# Fitting a nanobody to 3-dehydroquinate dehydratase

This site on 3-dehydroquinate dehydratase, from Candidatus Tremblaya phenacola, poses a mixed chemical problem. Helices lie beside an exposed strand, so a binder must cover greasy side chains while satisfying backbone hydrogen bonds and nearby polar groups. Nothing here is measured: all structures and binding effects are computed predictions.

Target sequence: MRILLLNGININMLGIREADKYGLIDITSIIADITELCFPFGLELGFFQSNSEYMLTDYVHQTYNYIDILIINPAGHTHTSISIRDSILAVNMSFIEIHLSNITARESFRHKSYFSDISTNILIGLGVKTYYLAIKAIYSPFII

Starting nanobody: EVQLVESGGGLVQAGGSLRLSCVASGITIDDNAMAWYRQPPGNERDWVATIYGDATKLADSVKGRFTVSRDNAKNTLYLQMNSLEPEDTATYYCWDDYNFIWGQGTLVTVSS

Predicted complex (target, then binder):
Amino acid sequence: MRILLLNGININMLGIREADKYGLIDITSIIADITELCFPFGLELGFFQSNSEYMLTDYVHQTYNYIDILIINPAGHTHTSISIRDSILAVNMSFIEIHLSNITARESFRHKSYFSDISTNILIGLGVKTYYLAIKAIYSPFII
Amino acid sequence: EVQLVESGGGLVQAGGSLRLSCVASGITIDDNAMAWYRQPPGNERDWVATIYGDATKLADSVKGRFTVSRDNAKNTLYLQMNSLEPEDTATYYCWDDYNFIWGQGTLVTVSS
């Protein structure tokens, strides 16, 4: 089973900025930890991050035919990107939307998501653990 | 054709060193997230190392002994394995997280 972990703007800066919100774990450590979590259950992890809206859009178009499950952390693109939203709709992909911070407790312009009305599930506000919980939610109802 | 081809495996005495190569063709590896895995005889694959851009992370079992690197000019991912132990005996695979591609594997045998 192939899982794509798709990450939007500034996610490459985890571990450098806003350590009080996200901790000091960098994105490479997150990829490694999720890889280790996925492999015993026959889950193949794909990963892509870009600050570029069109690169994220094009990547969805390139990969939808052979990805079984999409997890998206759109980051700042959450509040702006019709392009990424429409790319997912065009290929009829189901997805889990995640946010590492509690965006509902932040600035008012962060309360709108262009993804939440079309996502299967949303997980918010558990820091880097949000990535791990999204993976566990996919393969076991007993993670609770 | 898009493929990853590992090489550099072989028989080595405990305490020895090997350098594995994973050469990509039909794609560029650029800054992709990529990984090394290994499959010991009769066991499941285990994660060994991850690289993303210039940053690397290694499994605790190989930390301090193995190093992962890449050379974008040669479109090649490397695994430098030092202080090899019999427990390191496995088929080693490379994986490209961006392209969802496995290599064919290269066998490493560490004799006591």

Numbering runs sequentially along each chain, without antibody conventions. Every edit is in the binder, and each mutant is built on, and compared with, the best design so far.

## Mutant 1

Q: What does K57V do in CDR2?

A: Predicted binding is essentially unchanged. Lysine rests against the target's helical A32, while valine also touches T28 and S29. The added contact brings no clear benefit, and lysine stays.

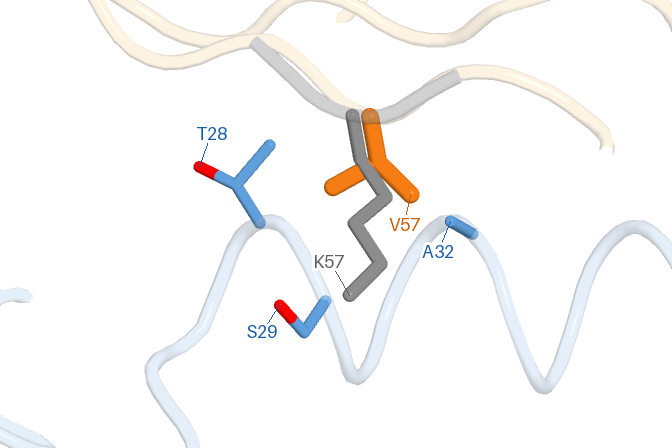
K57V beside target T28, S29 and A32, with the old side chain gray, the new one orange and target residues blue. The close-ups each come from a single predicted structure, whose polar contacts are dashed; the text goes by what most predictions agree on, which may be fewer bonds.

## Mutant 2

Q: How does A33L, in CDR1, fare?

A: It ranks far lower. Alanine sits against the target's strand residue F47; with leucine, the nanobody cannot be placed reliably. The space may be too tight for the larger side chain.

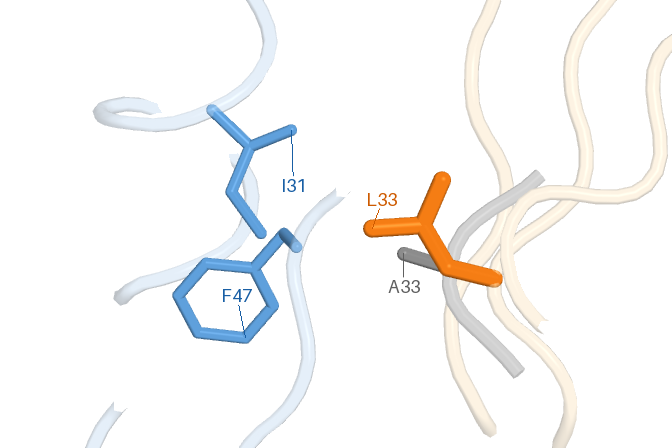
A33L with target I31 and F47.

## Mutant 3

Q: What follows from G53L in CDR2?

A: The modelled interaction gets stronger, and the edit is carried forward. Glycine has no lasting contact, and leucine only grazes the target's N12. However, binder Y52 gains a backbone hydrogen bond with target T28, so the benefit may come from settling the loop.

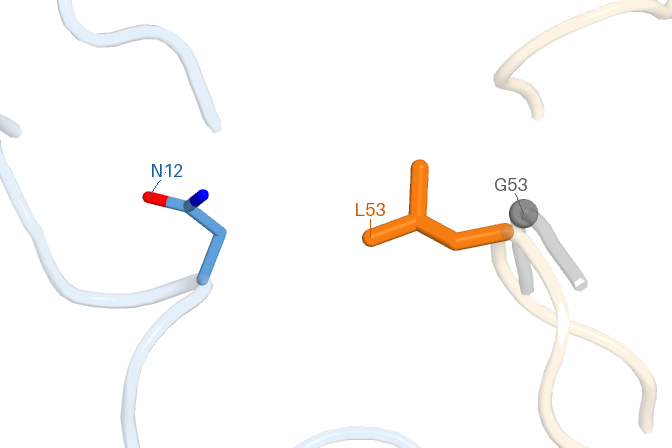
G53L with target N12.

## Mutant 4

Q: What happens with A33M in CDR1?

A: Predicted binding is greatly reduced. Methionine touches target I31 and F47, as alanine now does, but binder W47 loses target T35, and binder T50 loses target I31 and A32. Like leucine, methionine is probably too large, here pushing its neighbors off the helix.

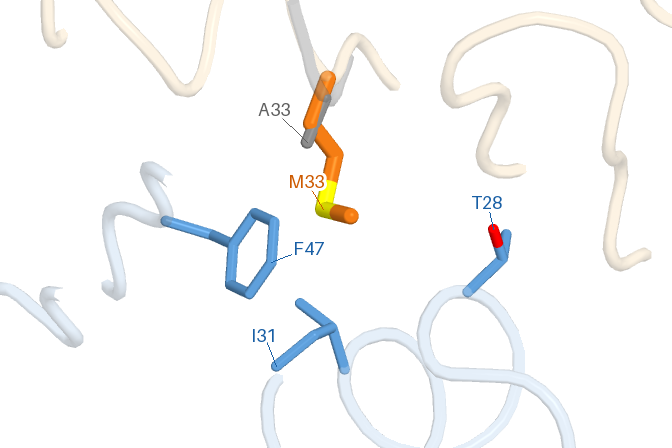
A33M with target T28, I31 and F47.

## Mutant 5

Q: What is the effect of Y52G in CDR2?

A: The mutant is predicted to bind far more weakly. Tyrosine covers target I27, T28, I31 and F47, bridging helix and strand. Glycine leaves no dependable binding pose, probably because that nonpolar patch loses its cover.

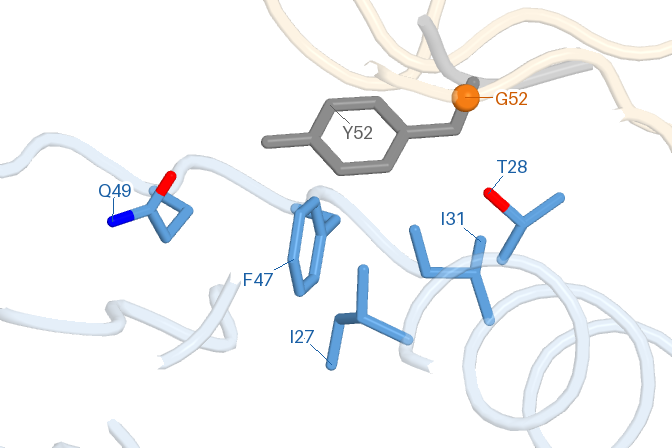
Y52G with target I27, T28, I31, F47 and Q49.

## Mutant 6

Q: How does Y98W play out in CDR3?

A: The modelled interaction gets much weaker. Tyrosine lies against target F48 and Y59, with a backbone hydrogen bond to the latter. With tryptophan, no convincing complex emerges, suggesting that the wider double ring does not fit.

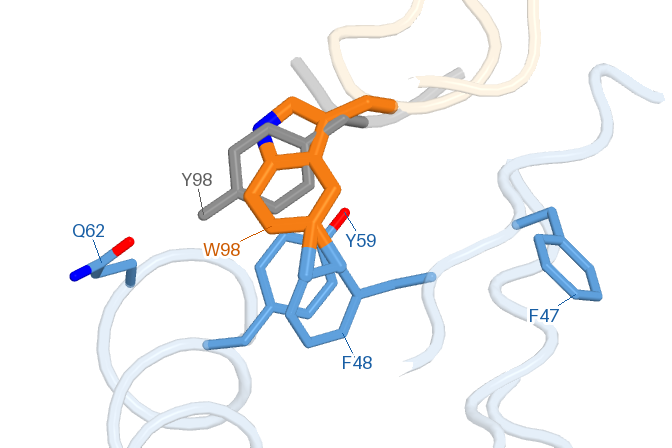
Y98W with target F47, F48, Y59 and Q62.

## Mutant 7

Q: Where does T50E, in CDR2, leave the design?

A: It ranks far lower. Threonine meets target I31 and A32, whereas the glutamate mutant's position is uncertain. Burying a longer, charged side chain against these nonpolar residues is probably costly.

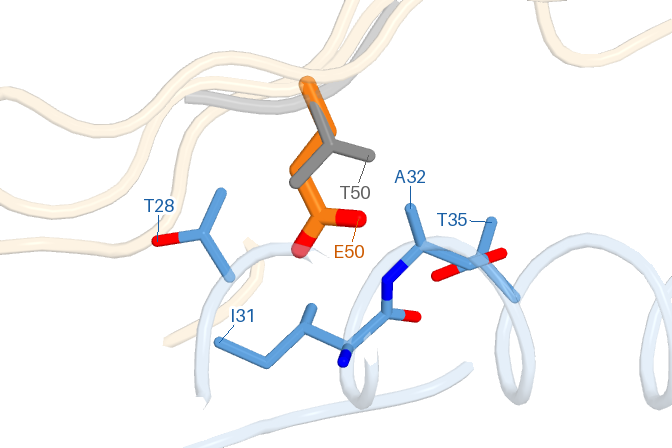
T50E, laid onto the earlier design's pose, with target T28, I31, A32 and T35.

## Mutant 8

Q: What does Y52R do in CDR2?

A: Predicted binding is sharply reduced. The tyrosine's contacts with target I27, T28, I31 and F47 give way to no reliable arrangement. Size alone seems insufficient: flexible, charged arginine is a poor substitute for an aromatic ring here.

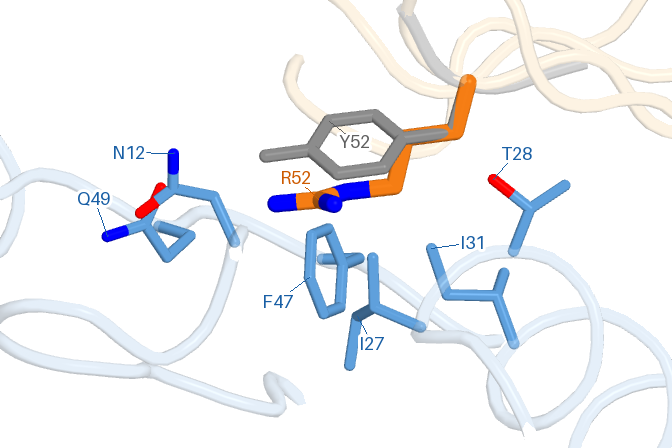
Y52R, laid onto the earlier design's pose, with target N12, I27, T28, I31, F47 and Q49.

## Mutant 9

Q: What happens with D97Y in CDR3?

A: This mutant is predicted to bind much more tightly and becomes the best design so far. Aspartate touches target G46 and F47, pairing backbone to backbone with F47. Tyrosine keeps all this, reaches target I31 and L45, and hydrogen-bonds to T35. It plausibly fills the greasy gap between strand and helix while removing an ill-suited charge. The gain comes despite binder A33, Y37 and T50 losing target F47, T35 and A32, respectively.

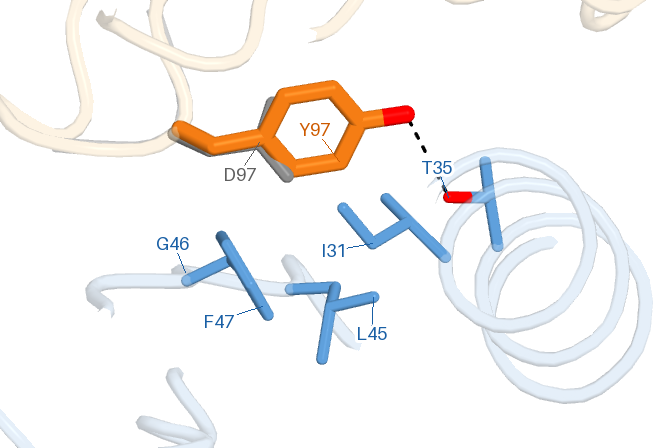
D97Y with target I31, T35, L45, G46 and F47.

## Mutant 10

Q: How does T56E fare in CDR2?

A: It ranks about level, and threonine stays. Both residues merely brush target T28, so the charge probably remains in solvent. Binder Y98 gains a hydrogen bond to target Q62, without evident benefit.

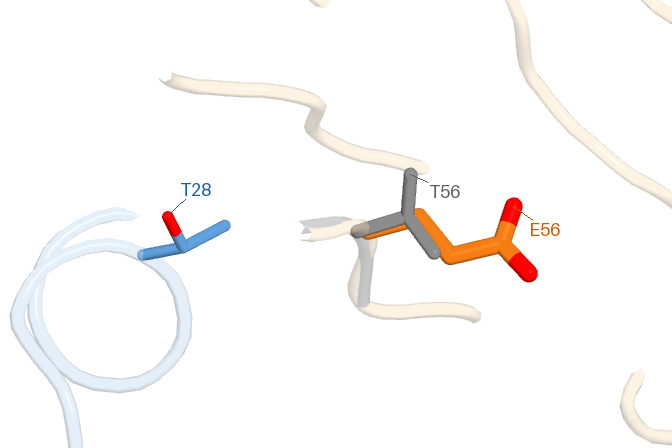
T56E with target T28.

## Mutant 11

Q: What follows from F100L in CDR3?

A: The modelled interaction is about as strong, and phenylalanine is retained. Its ring contacts target R2, I3, L4, G46, Y66 and I67. Leucine instead touches target T63 and makes a backbone hydrogen bond with R2, while binder W102 gains contact with target E44. These gains may offset the lost packing.

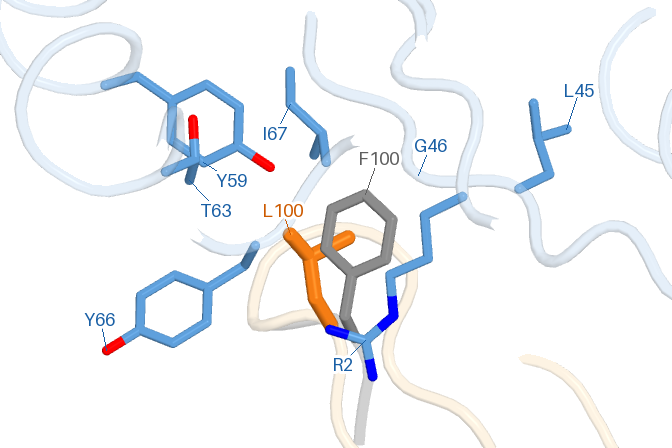
F100L with target R2, L45, G46, Y59, T63, Y66 and I67.

## Mutant 12

Q: What is the effect of Y52W in CDR2?

A: Predicted binding holds steady, so tyrosine stays. Tryptophan covers the same nonpolar patch and also lies against target N12 and Q49, but lacks the hydrogen bonds that tyrosine now makes to T28 and Q49. Set beside glycine and arginine, this suggests that an aromatic face matters most.

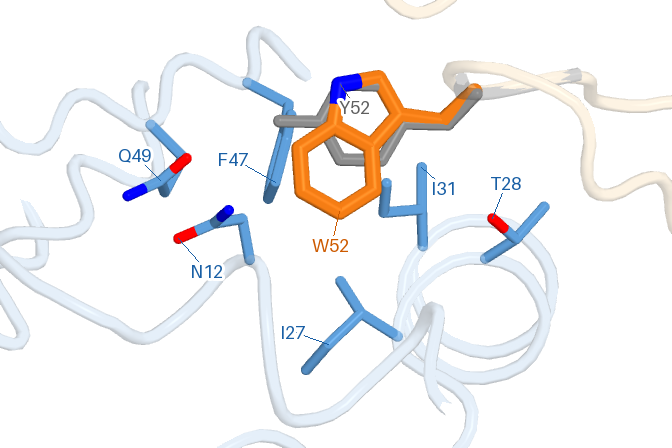
Y52W with target N12, I27, T28, I31, F47 and Q49.

## Mutant 13

Q: How does K57F play out in CDR2?

A: The mutant ranks lower. Like valine, phenylalanine adds target T28 and S29 to lysine's contact with A32. But binder T50 loses target I31, and binder Y52 loses target I27 and its hydrogen bond to T28. The rigid ring may displace CDR2, outweighing new contacts by binder W95 and W102.

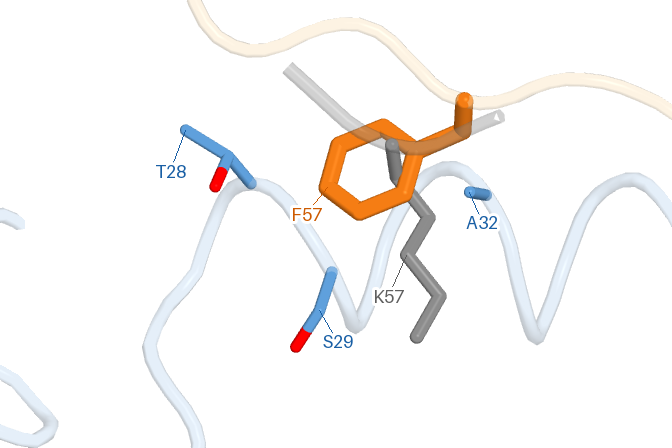
K57F with target T28, S29 and A32.

## Mutant 14

Q: What does I51L do in CDR2?

A: Predicted binding is about the same, and isoleucine remains. Either isomer only skims target T28, so moving the branch point probably matters little to the interface.

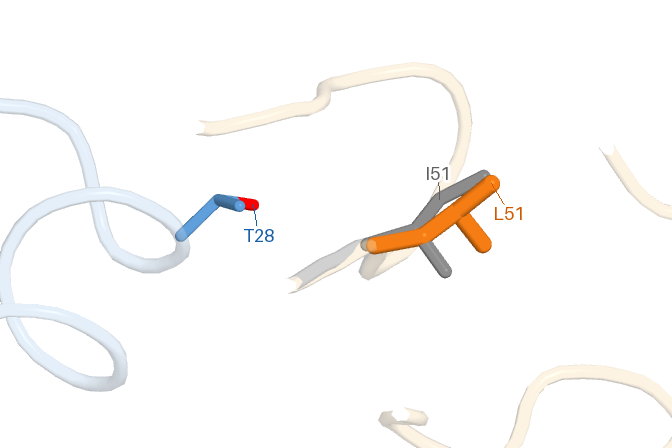
I51L with target T28.

## Mutant 15

Q: What happens with Y98V in CDR3?

A: It ranks much the same, and tyrosine is kept. Valine preserves the contacts with target F48 and Y59, including the backbone hydrogen bond. The ring appears dispensable: this position accepts a smaller residue, although it did not accept tryptophan in an earlier design.

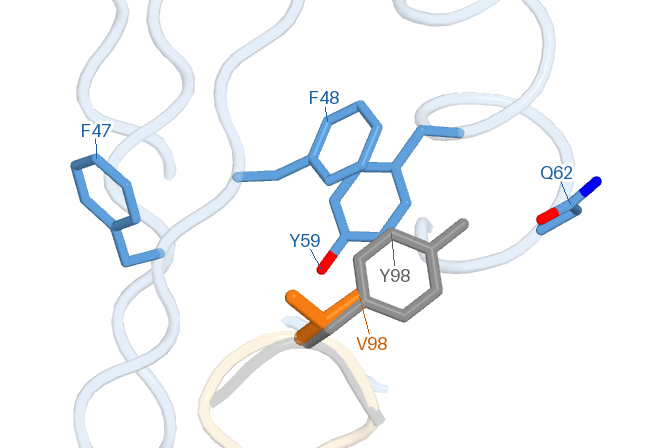
Y98V with target F47, F48, Y59 and Q62.

## Mutant 16

Q: How does K57R fare in CDR2?

A: The modelled interaction hardly changes, and lysine stays. Arginine keeps the contact with target A32, adding a hydrogen bond to S29 and a salt bridge with D33. If these are exposed, competition from water could explain why they add so little.

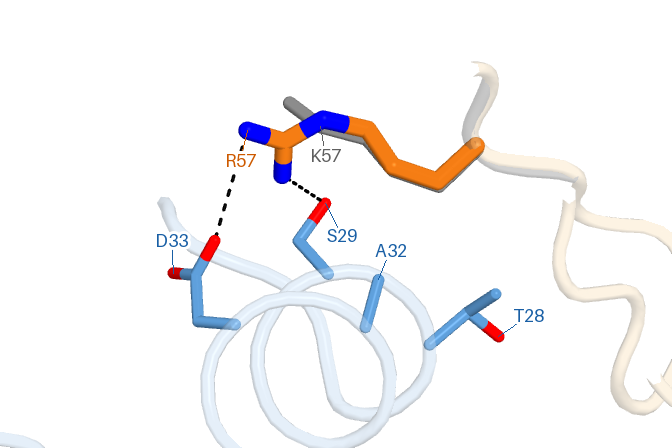
K57R with target T28, S29, A32 and D33.

## The resulting design

The best design overall is G53L/D97Y. It ranks far higher than the start, and its interface is predicted with confidence.

Final sequence: EVQLVESGGGLVQAGGSLRLSCVASGITIDDNAMAWYRQPPGNERDWVATIYLDATKLADSVKGRFTVSRDNAKNTLYLQMNSLEPEDTATYYCWDYYNFIWGQGTLVTVSS

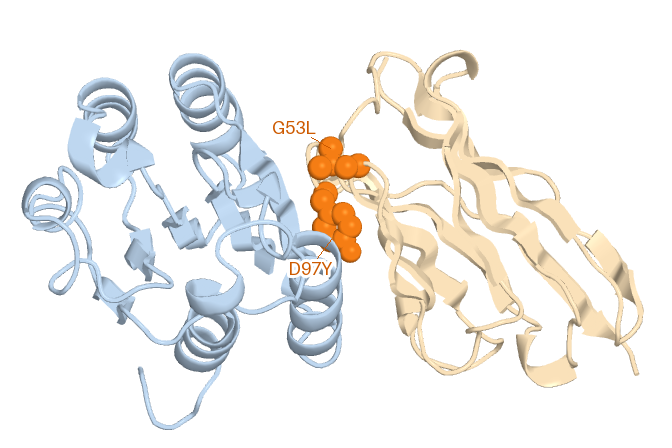
The whole final complex, with the target pale blue, the binder pale orange and the G53L/D97Y side chains as orange spheres.

## What this target wants

The predictions favor aromatic cover where helix meets strand, around target I31 and F47. Binder position 52 takes tyrosine or tryptophan. Tyrosine at 97 combines packing with a hydrogen bond to target T35 and backbone pairing with F47. Leucine is favored over glycine at 53, perhaps indirectly.

Hydrophobic residues extend the modelled interface: tyrosine or valine at binder 98, and phenylalanine or leucine at 100. Binder Y37, R45, W47, W95 and W102 also contact the target, but remain untested. The tested swaps at 51 and 56 make little difference.

The predictions favor keeping a small alanine at binder 33 and threonine at 50. They argue against glutamate at 50, glycine or arginine at 52, phenylalanine at 57 and tryptophan at 98.